# Shaping a minibinder against a TfoX-like protein

A tyrosine sits partway along one helix of this site, with a tryptophan beside it and two phenylalanines farther along. It belongs to a TfoX-like protein from Sphingobacteriaceae, possibly a single domain, and is one of the residues facing a 92-residue minibinder. None of these binders has been made or assayed; every structure and binding effect is a prediction.

Target sequence: MALNEALANRIREALFNKGITNVEEKKMFSGMCFMVDGKMCVCASDDEMLCRVGPMYLEALEIHGIRGMIRNGKPLKDYIYVSPELLNDDKTFNYWIDTSLAFNKFAKATKSKKTKAGS

Starting binder: LSRRVERFIDEIRRSFGDSITVRRGGASSRRLVPLVVTVDGDPLPFIFPADSLLDPARFRERLELFRYVIRYYLANARRRRRRRRRRRRRLR

Computed backbone of the complex, before any changes:
Amino acid sequence: MALNEALANRIREALFNKGITNVEEKKMFSGMCFMVDGKMCVCASDDEMLCRVGPMYLEALEIHGIRGMIRNGKPLKDYIYVSPELLNDDKTFNYWIDTSLAFNKFAKATKSKKTKAGS
Amino acid sequence: LSRRVERFIDEIRRSFGDSITVRRGGASSRRLVPLVVTVDGDPLPFIFPADSLLDPARFRERLELFRYVIRYYLANARRRRRRRRRRRRRLR
């Protein structure tokens, strides 16, 4: 749990430094998840960073130190885990934060009703 | 390797024309290639293993996957633009 808190703080700081303001923190996936605009974006899960990257996940799974979030024997669509070895490099850490934020902007969740936003 | 990255970028540019721009995403390592694809003014960071471009079958696989991802964002960008016009009128 101490490692989870350190990773959570690092993610929180990164989101703040990138100007992300509509963030809620929720306990999900056995960790601390950062909801951006009402959608899961990144999560501190043990010593790994869970990222919702959208269709880019298919490319990401080819990278050493990336694994899928396995559900019922198959990788869950859109999600990857980034290993602590990759997270030790700040450029790589920030790359996966940026990738998650990019997807978040395009595939907004329907957590808030679509018609509630005025159309 | 650098020539293969340039060929990959050229193939992506040919696929989408003026709908996107593609550029290197800064200093690359020999292991990972960072690219930035801009769709409707929104930069999308891409990164992939450099050695995946050396094998012709892997090159084609990557190209197909990039096309799929870019098409996904292009379709969503058009929907977002229409929503932004409605929201601007309603002051979301």

The binder initially lays its third strand against that tyrosine, target Y95, while its third helix meets target P55, E59, E62, F103 and F106. Each candidate makes changes to the binder and is compared with the working design, the best so far.

## 1. What does F48W/L65I/R80Q do?

Predicted binding is about unchanged. Originally, strand residue F48 grazes target E59, while helix residues L65 and R80 meet target L58/E59 and F106, respectively. The candidate's pose is too uncertain to interpret, and the starting design stays.

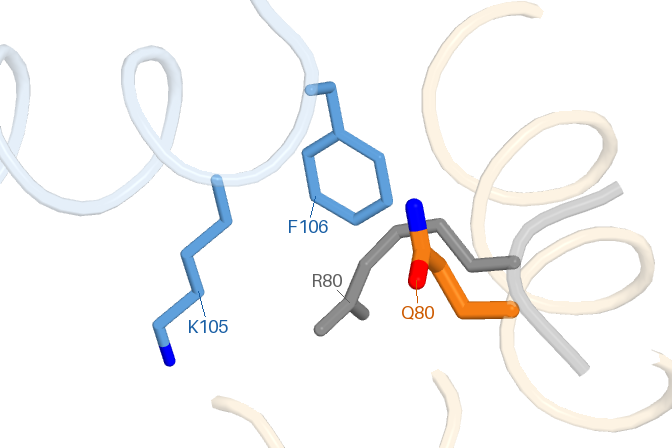
R80Q near target K105 and F106, with the old side chain gray, the new one orange and target residues blue. Dashes in these pictures mark polar contacts in a single prediction; the text follows the consensus of the predictions, so the two can differ.

## 2. How does L32P/V39A/R62P fare?

The modelled interaction gets weaker, with no reliable pose. Strand residues L32 and V39 only brush the target, but R62 forms a salt bridge with target E59. Proline removes that charge and tends to disrupt helices and strands, either of which could contribute.

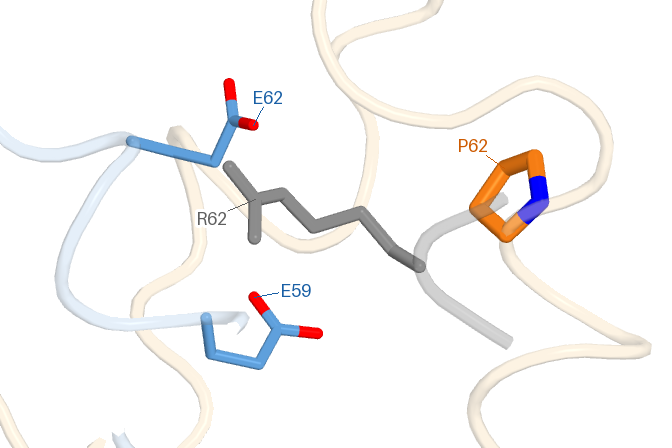
R62P near target E59 and E62, overlaid on the earlier design's pose.

## 3. What about A27D/F66L/R90H?

There is no clear predicted effect. Loop position 27 loses a faint contact with target K91, helix position 66 leaves target E59, and position 90 stays unengaged. These contacts look dispensable here.

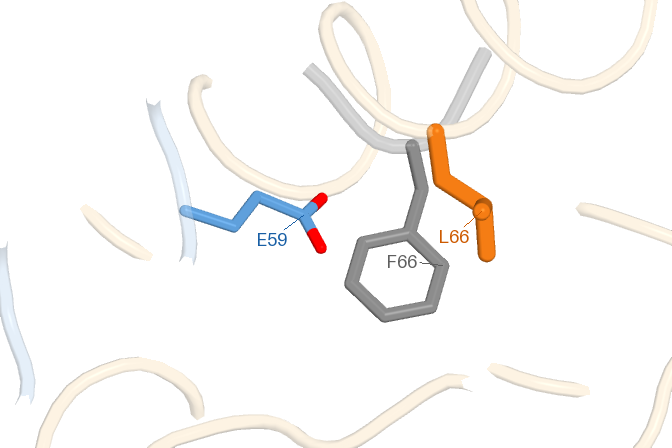
F66L beside target E59.

## 4. What follows from L65I/Y73N/A77I?

This candidate is predicted to impair binding, and its placement is uncertain. All three changes lie in the third helix. Replacing Y73 removes a ring that rests against target F103 and F106, a plausible cost, though the two new isoleucines may also matter.

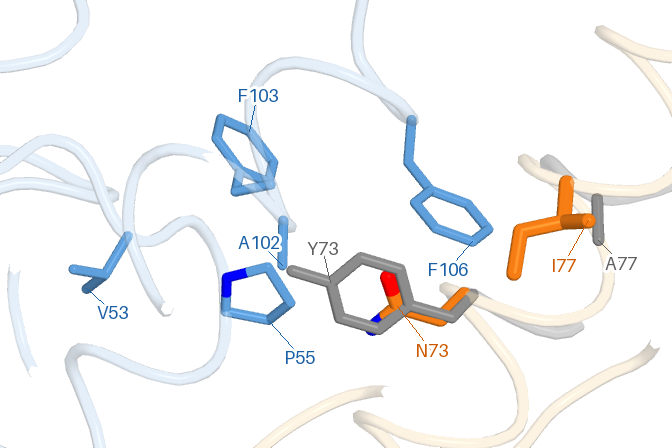
Y73N and A77I, superimposed on the earlier pose, with target V53, P55, A102, F103 and F106.

## 5. Does P49R/L65A/F66M make a difference?

Predicted binding holds about level. On the strand, R49 keeps proline's contact with target I63 and adds a hydrogen bond to the backbone of target E62. The helix changes give up most of their contact with target L58 and E59, so the effects may cancel.

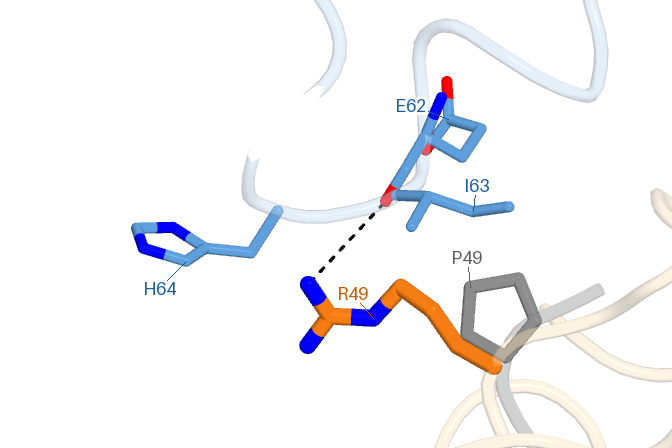
P49R with target E62, I63 and H64.

## 6. And A27S/P49R/R80E?

The predicted effect is roughly neutral. Glutamate reverses the charge at position 80, beside target F106, but the pose is too doubtful to trace new contacts. Neither combination containing R49 displaces the starting design.

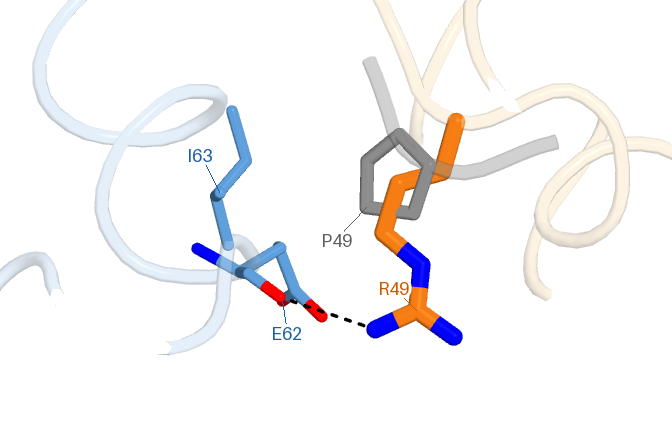
P49R near target E62 and I63.

## 7. What happens with S28G/P34V/P49Q?

The modelled interaction gets much stronger, and this becomes the working design. V34, on the second strand, reaches target Y95 where proline made no lasting contact. Q49 stays against target I63 and hydrogen-bonds to the backbone of target H64. In the loop, G28 skims target D89 and T92, and G26 gains a backbone hydrogen bond to target Y95.

Removing two prolines may let the strands settle better, but no single change can take the credit.

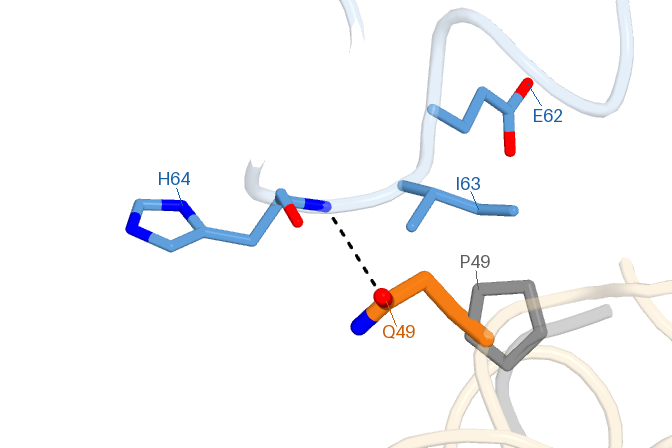
P49Q alongside target E62, I63 and H64.

## 8. What does Y72W do on its own?

Predicted binding is improved, and W72 is carried forward. Tyrosine at this helix position touches target P55 and F103; tryptophan keeps both and extends to target F106. Its broader ring probably covers more of this hydrophobic patch.

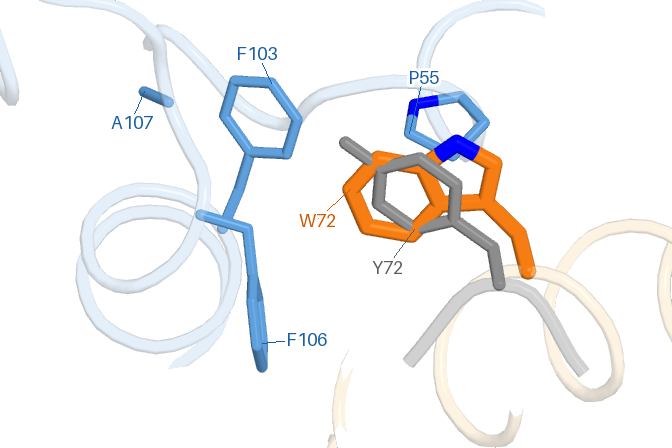
Y72W among target P55, F103, F106 and A107.

## 9. Where does G26P/V69I/N76M lead?

It brings a predicted gain, and all three changes join the working design. P26 keeps the backbone hydrogen bond to target Y95, adds contact with target K91 and may stiffen its loop. On the helix, I69 still meets target P55 and M56, and M76 still meets target F106. Their separate contributions are unresolved.

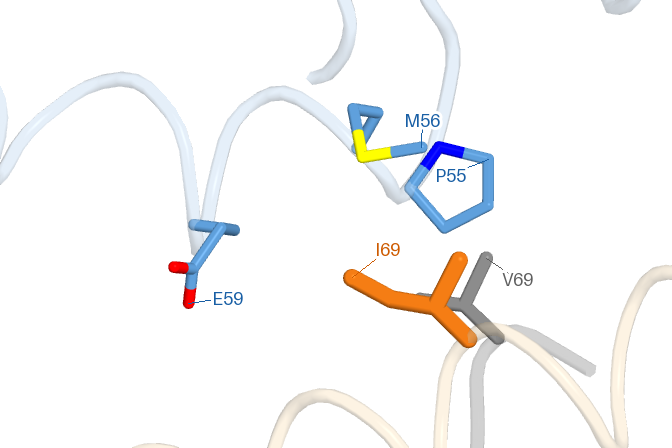
V69I next to target P55, M56 and E59.

## 10. How does I47M/Y68V/R79A compare?

Predicted binding is sharply reduced. Strand residue I47 nestles among target I63, Y95 and W96, whereas methionine shifts toward target T92 and keeps only Y95 of that group. V68 loses tyrosine's contact with target L58, and position 79 remains unengaged. Lost hydrophobic contact is a likely cause, though binder R31 also lets go of target H64.

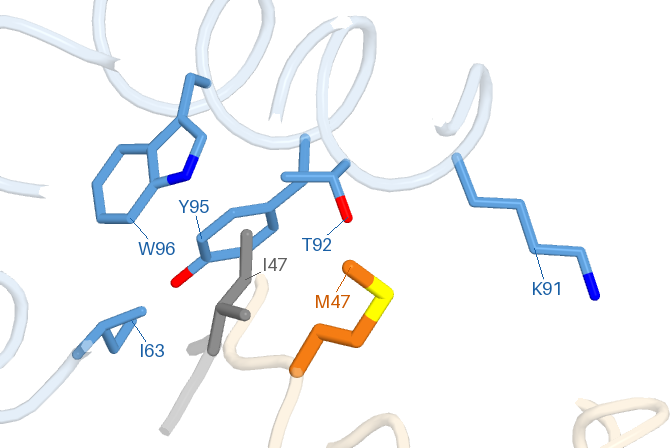
I47M with target I63, K91, T92, Y95 and W96.

## 11. What comes of P45W/Y68R/I69L?

The result is a large predicted loss. On the strand, W45 keeps proline's partners, target Y95 and D98, and adds target T99 and a backbone hydrogen bond. L69 retains isoleucine's partners. However, R68 leaves target L58 and binder R31 again releases target H64, which may outweigh the additions.

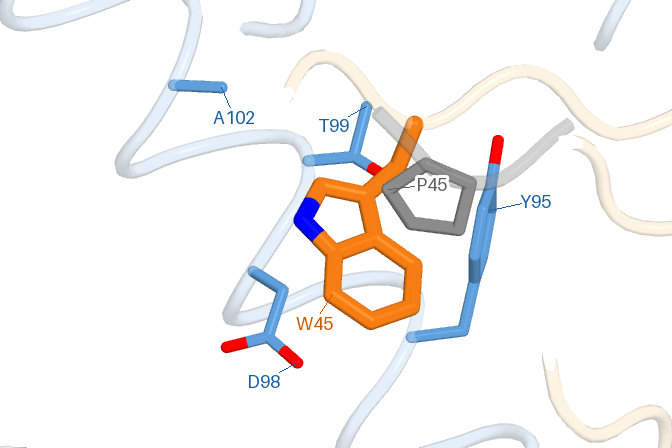
P45W beside target Y95, D98, T99 and A102.

## 12. Does R84A matter?

Predicted binding is essentially unchanged. Neither side chain makes a lasting target contact from this point on the helix, which probably explains the indifference. R84 stays.

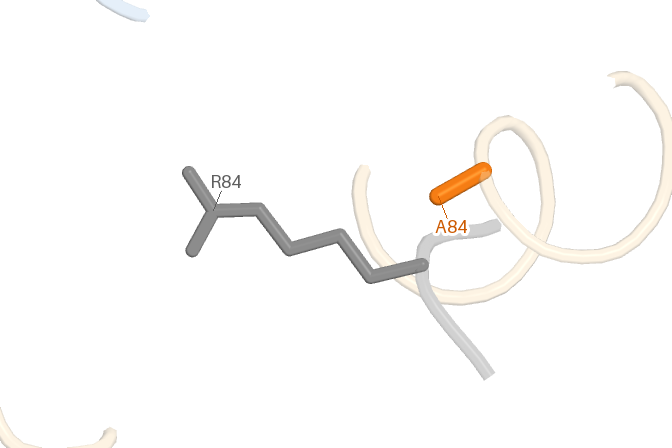
R84A, with no target residue near enough to draw.

## 13. What is the effect of P45S/I47L/Q49L?

The modelled interaction gets far weaker. Along the third strand, L47 keeps isoleucine's partners, but S45 loses target D98, and L49 loses both target I63 and the hydrogen bond to target H64. Binder P26 also disengages. Although S45 and L47 gain backbone hydrogen bonds to target Y95, these appear not to compensate.

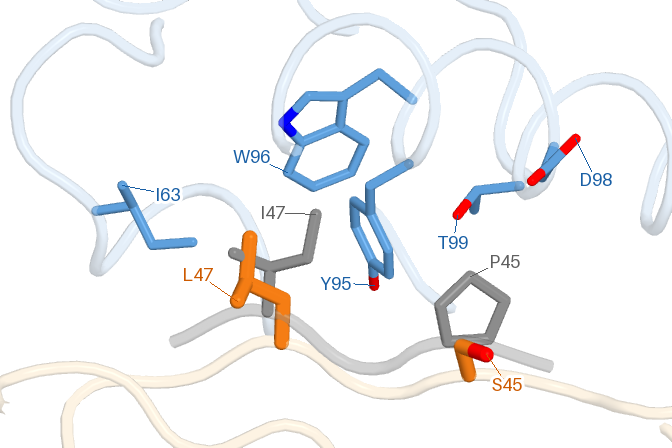
I47L and P45S near target I63, Y95, W96, D98 and T99.

## 14. What if the change is F46L?

Predicted binding hardly moves. Leucine lies against target M56 just as phenylalanine does, suggesting that this strand position does not need an aromatic ring. The working design keeps F46.

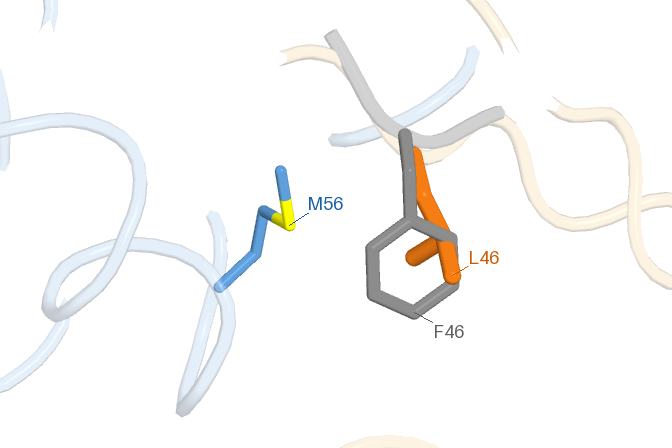
F46L next to target M56.

## 15. How does R62M turn out?

The predicted effect is negative. From the helix, R62 forms salt bridges with target E59 and E62. Methionine still touches E59 but has no charge to pair with either glutamate, so this acidic patch seems to favor a positive partner.

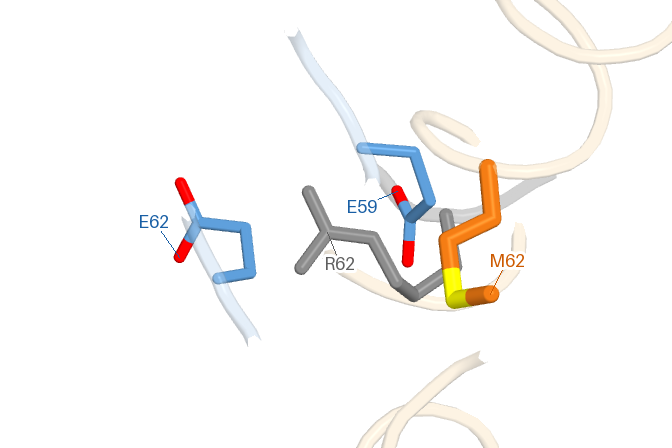
R62M facing target E59 and E62.

## 16. What does L44I/F46K/W72F bring?

It is predicted to impair binding severely. On the strand, I44 trades target M56 for A102, while K46 keeps M56 and adds a salt bridge to target E59. The smaller F72 no longer reaches target F106, and binder R31 leaves target H64. Shrinking the ring plausibly contributes, given the earlier Y72W result.

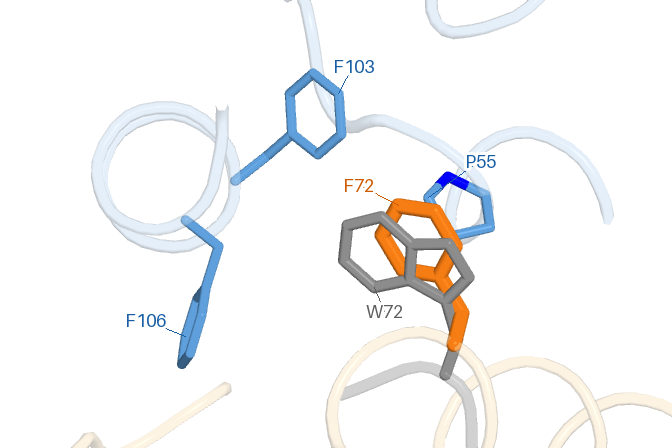
W72F with target P55, F103 and F106.

## 17. And Y73V alone?

Predicted binding falls steeply, and the pose becomes unreliable. Y73 extends from the helix to target A102, F103 and F106. Valine, like the asparagine tried earlier, is probably too short to fill that space.

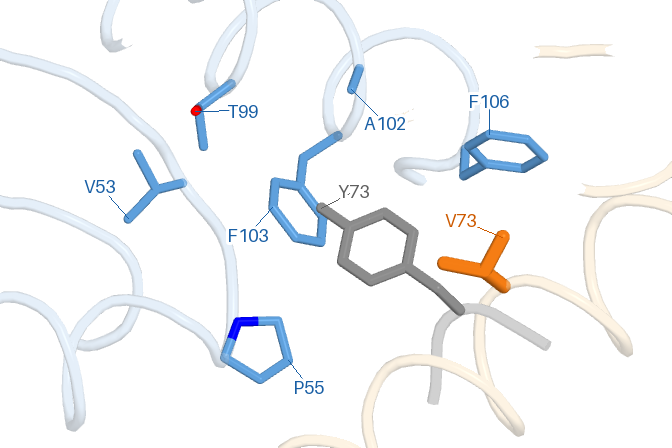
Y73V amid target V53, P55, T99, A102, F103 and F106.

## 18. What does M76E change?

The modelled interaction stays about as strong, and M76 remains. Glutamate touches target F106, as methionine and asparagine do, so this helix position appears to tolerate polar and nonpolar side chains alike.

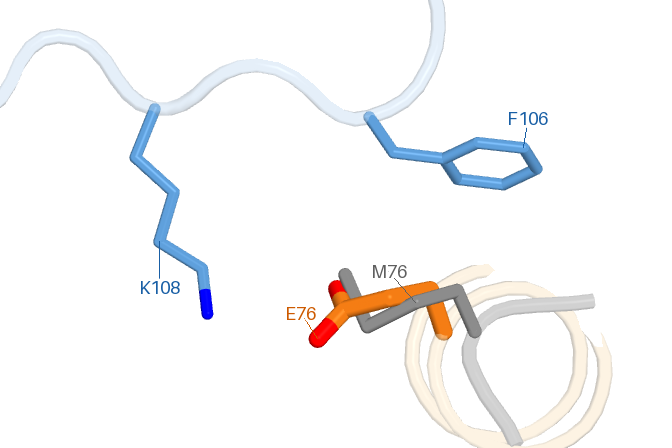
M76E near target F106 and K108.

## What does this target want from a binder?

The best design is candidate 9, which carries G26P/S28G/P34V/P49Q/V69I/Y72W/N76M. Its predicted binding is far stronger than the starting design's, and its interface is modelled with confidence.

Final binder: LSRRVERFIDEIRRSFGDSITVRRGPAGSRRLVVLVVTVDGDPLPFIFQADSLLDPARFRERLELFRYIIRWYLAMARRRRRRRRRRRRRLR

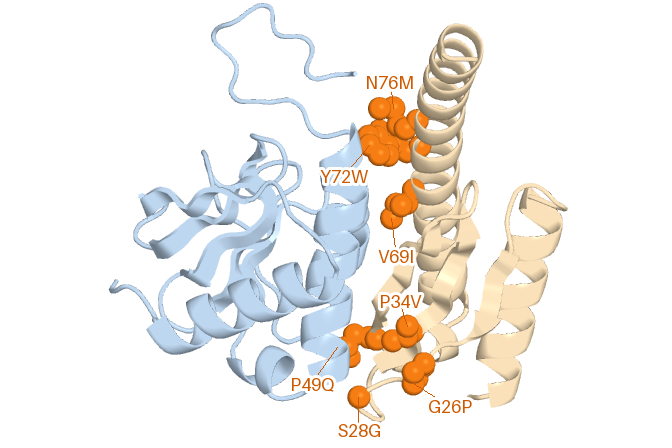
The final complex, with the target pale blue, the binder pale orange and side chains that differ from the start as orange spheres.

The predictions favor large aromatic side chains against target F103 and F106, supplied by binder W72 and Y73, and a positive charge at binder position 62 for target E59 and E62. Single changes support each of these.

Evidence from combined changes is less direct. It favors hydrophobic P26, V34, P45 and I47 around target Y95, Y68 against target L58, and I69 against target P55 and M56. It also favors Q49 and R31 hydrogen-bonding to the backbone of target H64.

There is predicted latitude for leucine at binder position 46, glutamate at 76 and alanine at 84. The models argue against shrinking the rings at 72 and 73, neutralizing 62, or accepting new contacts at the expense of those with target I63 and H64.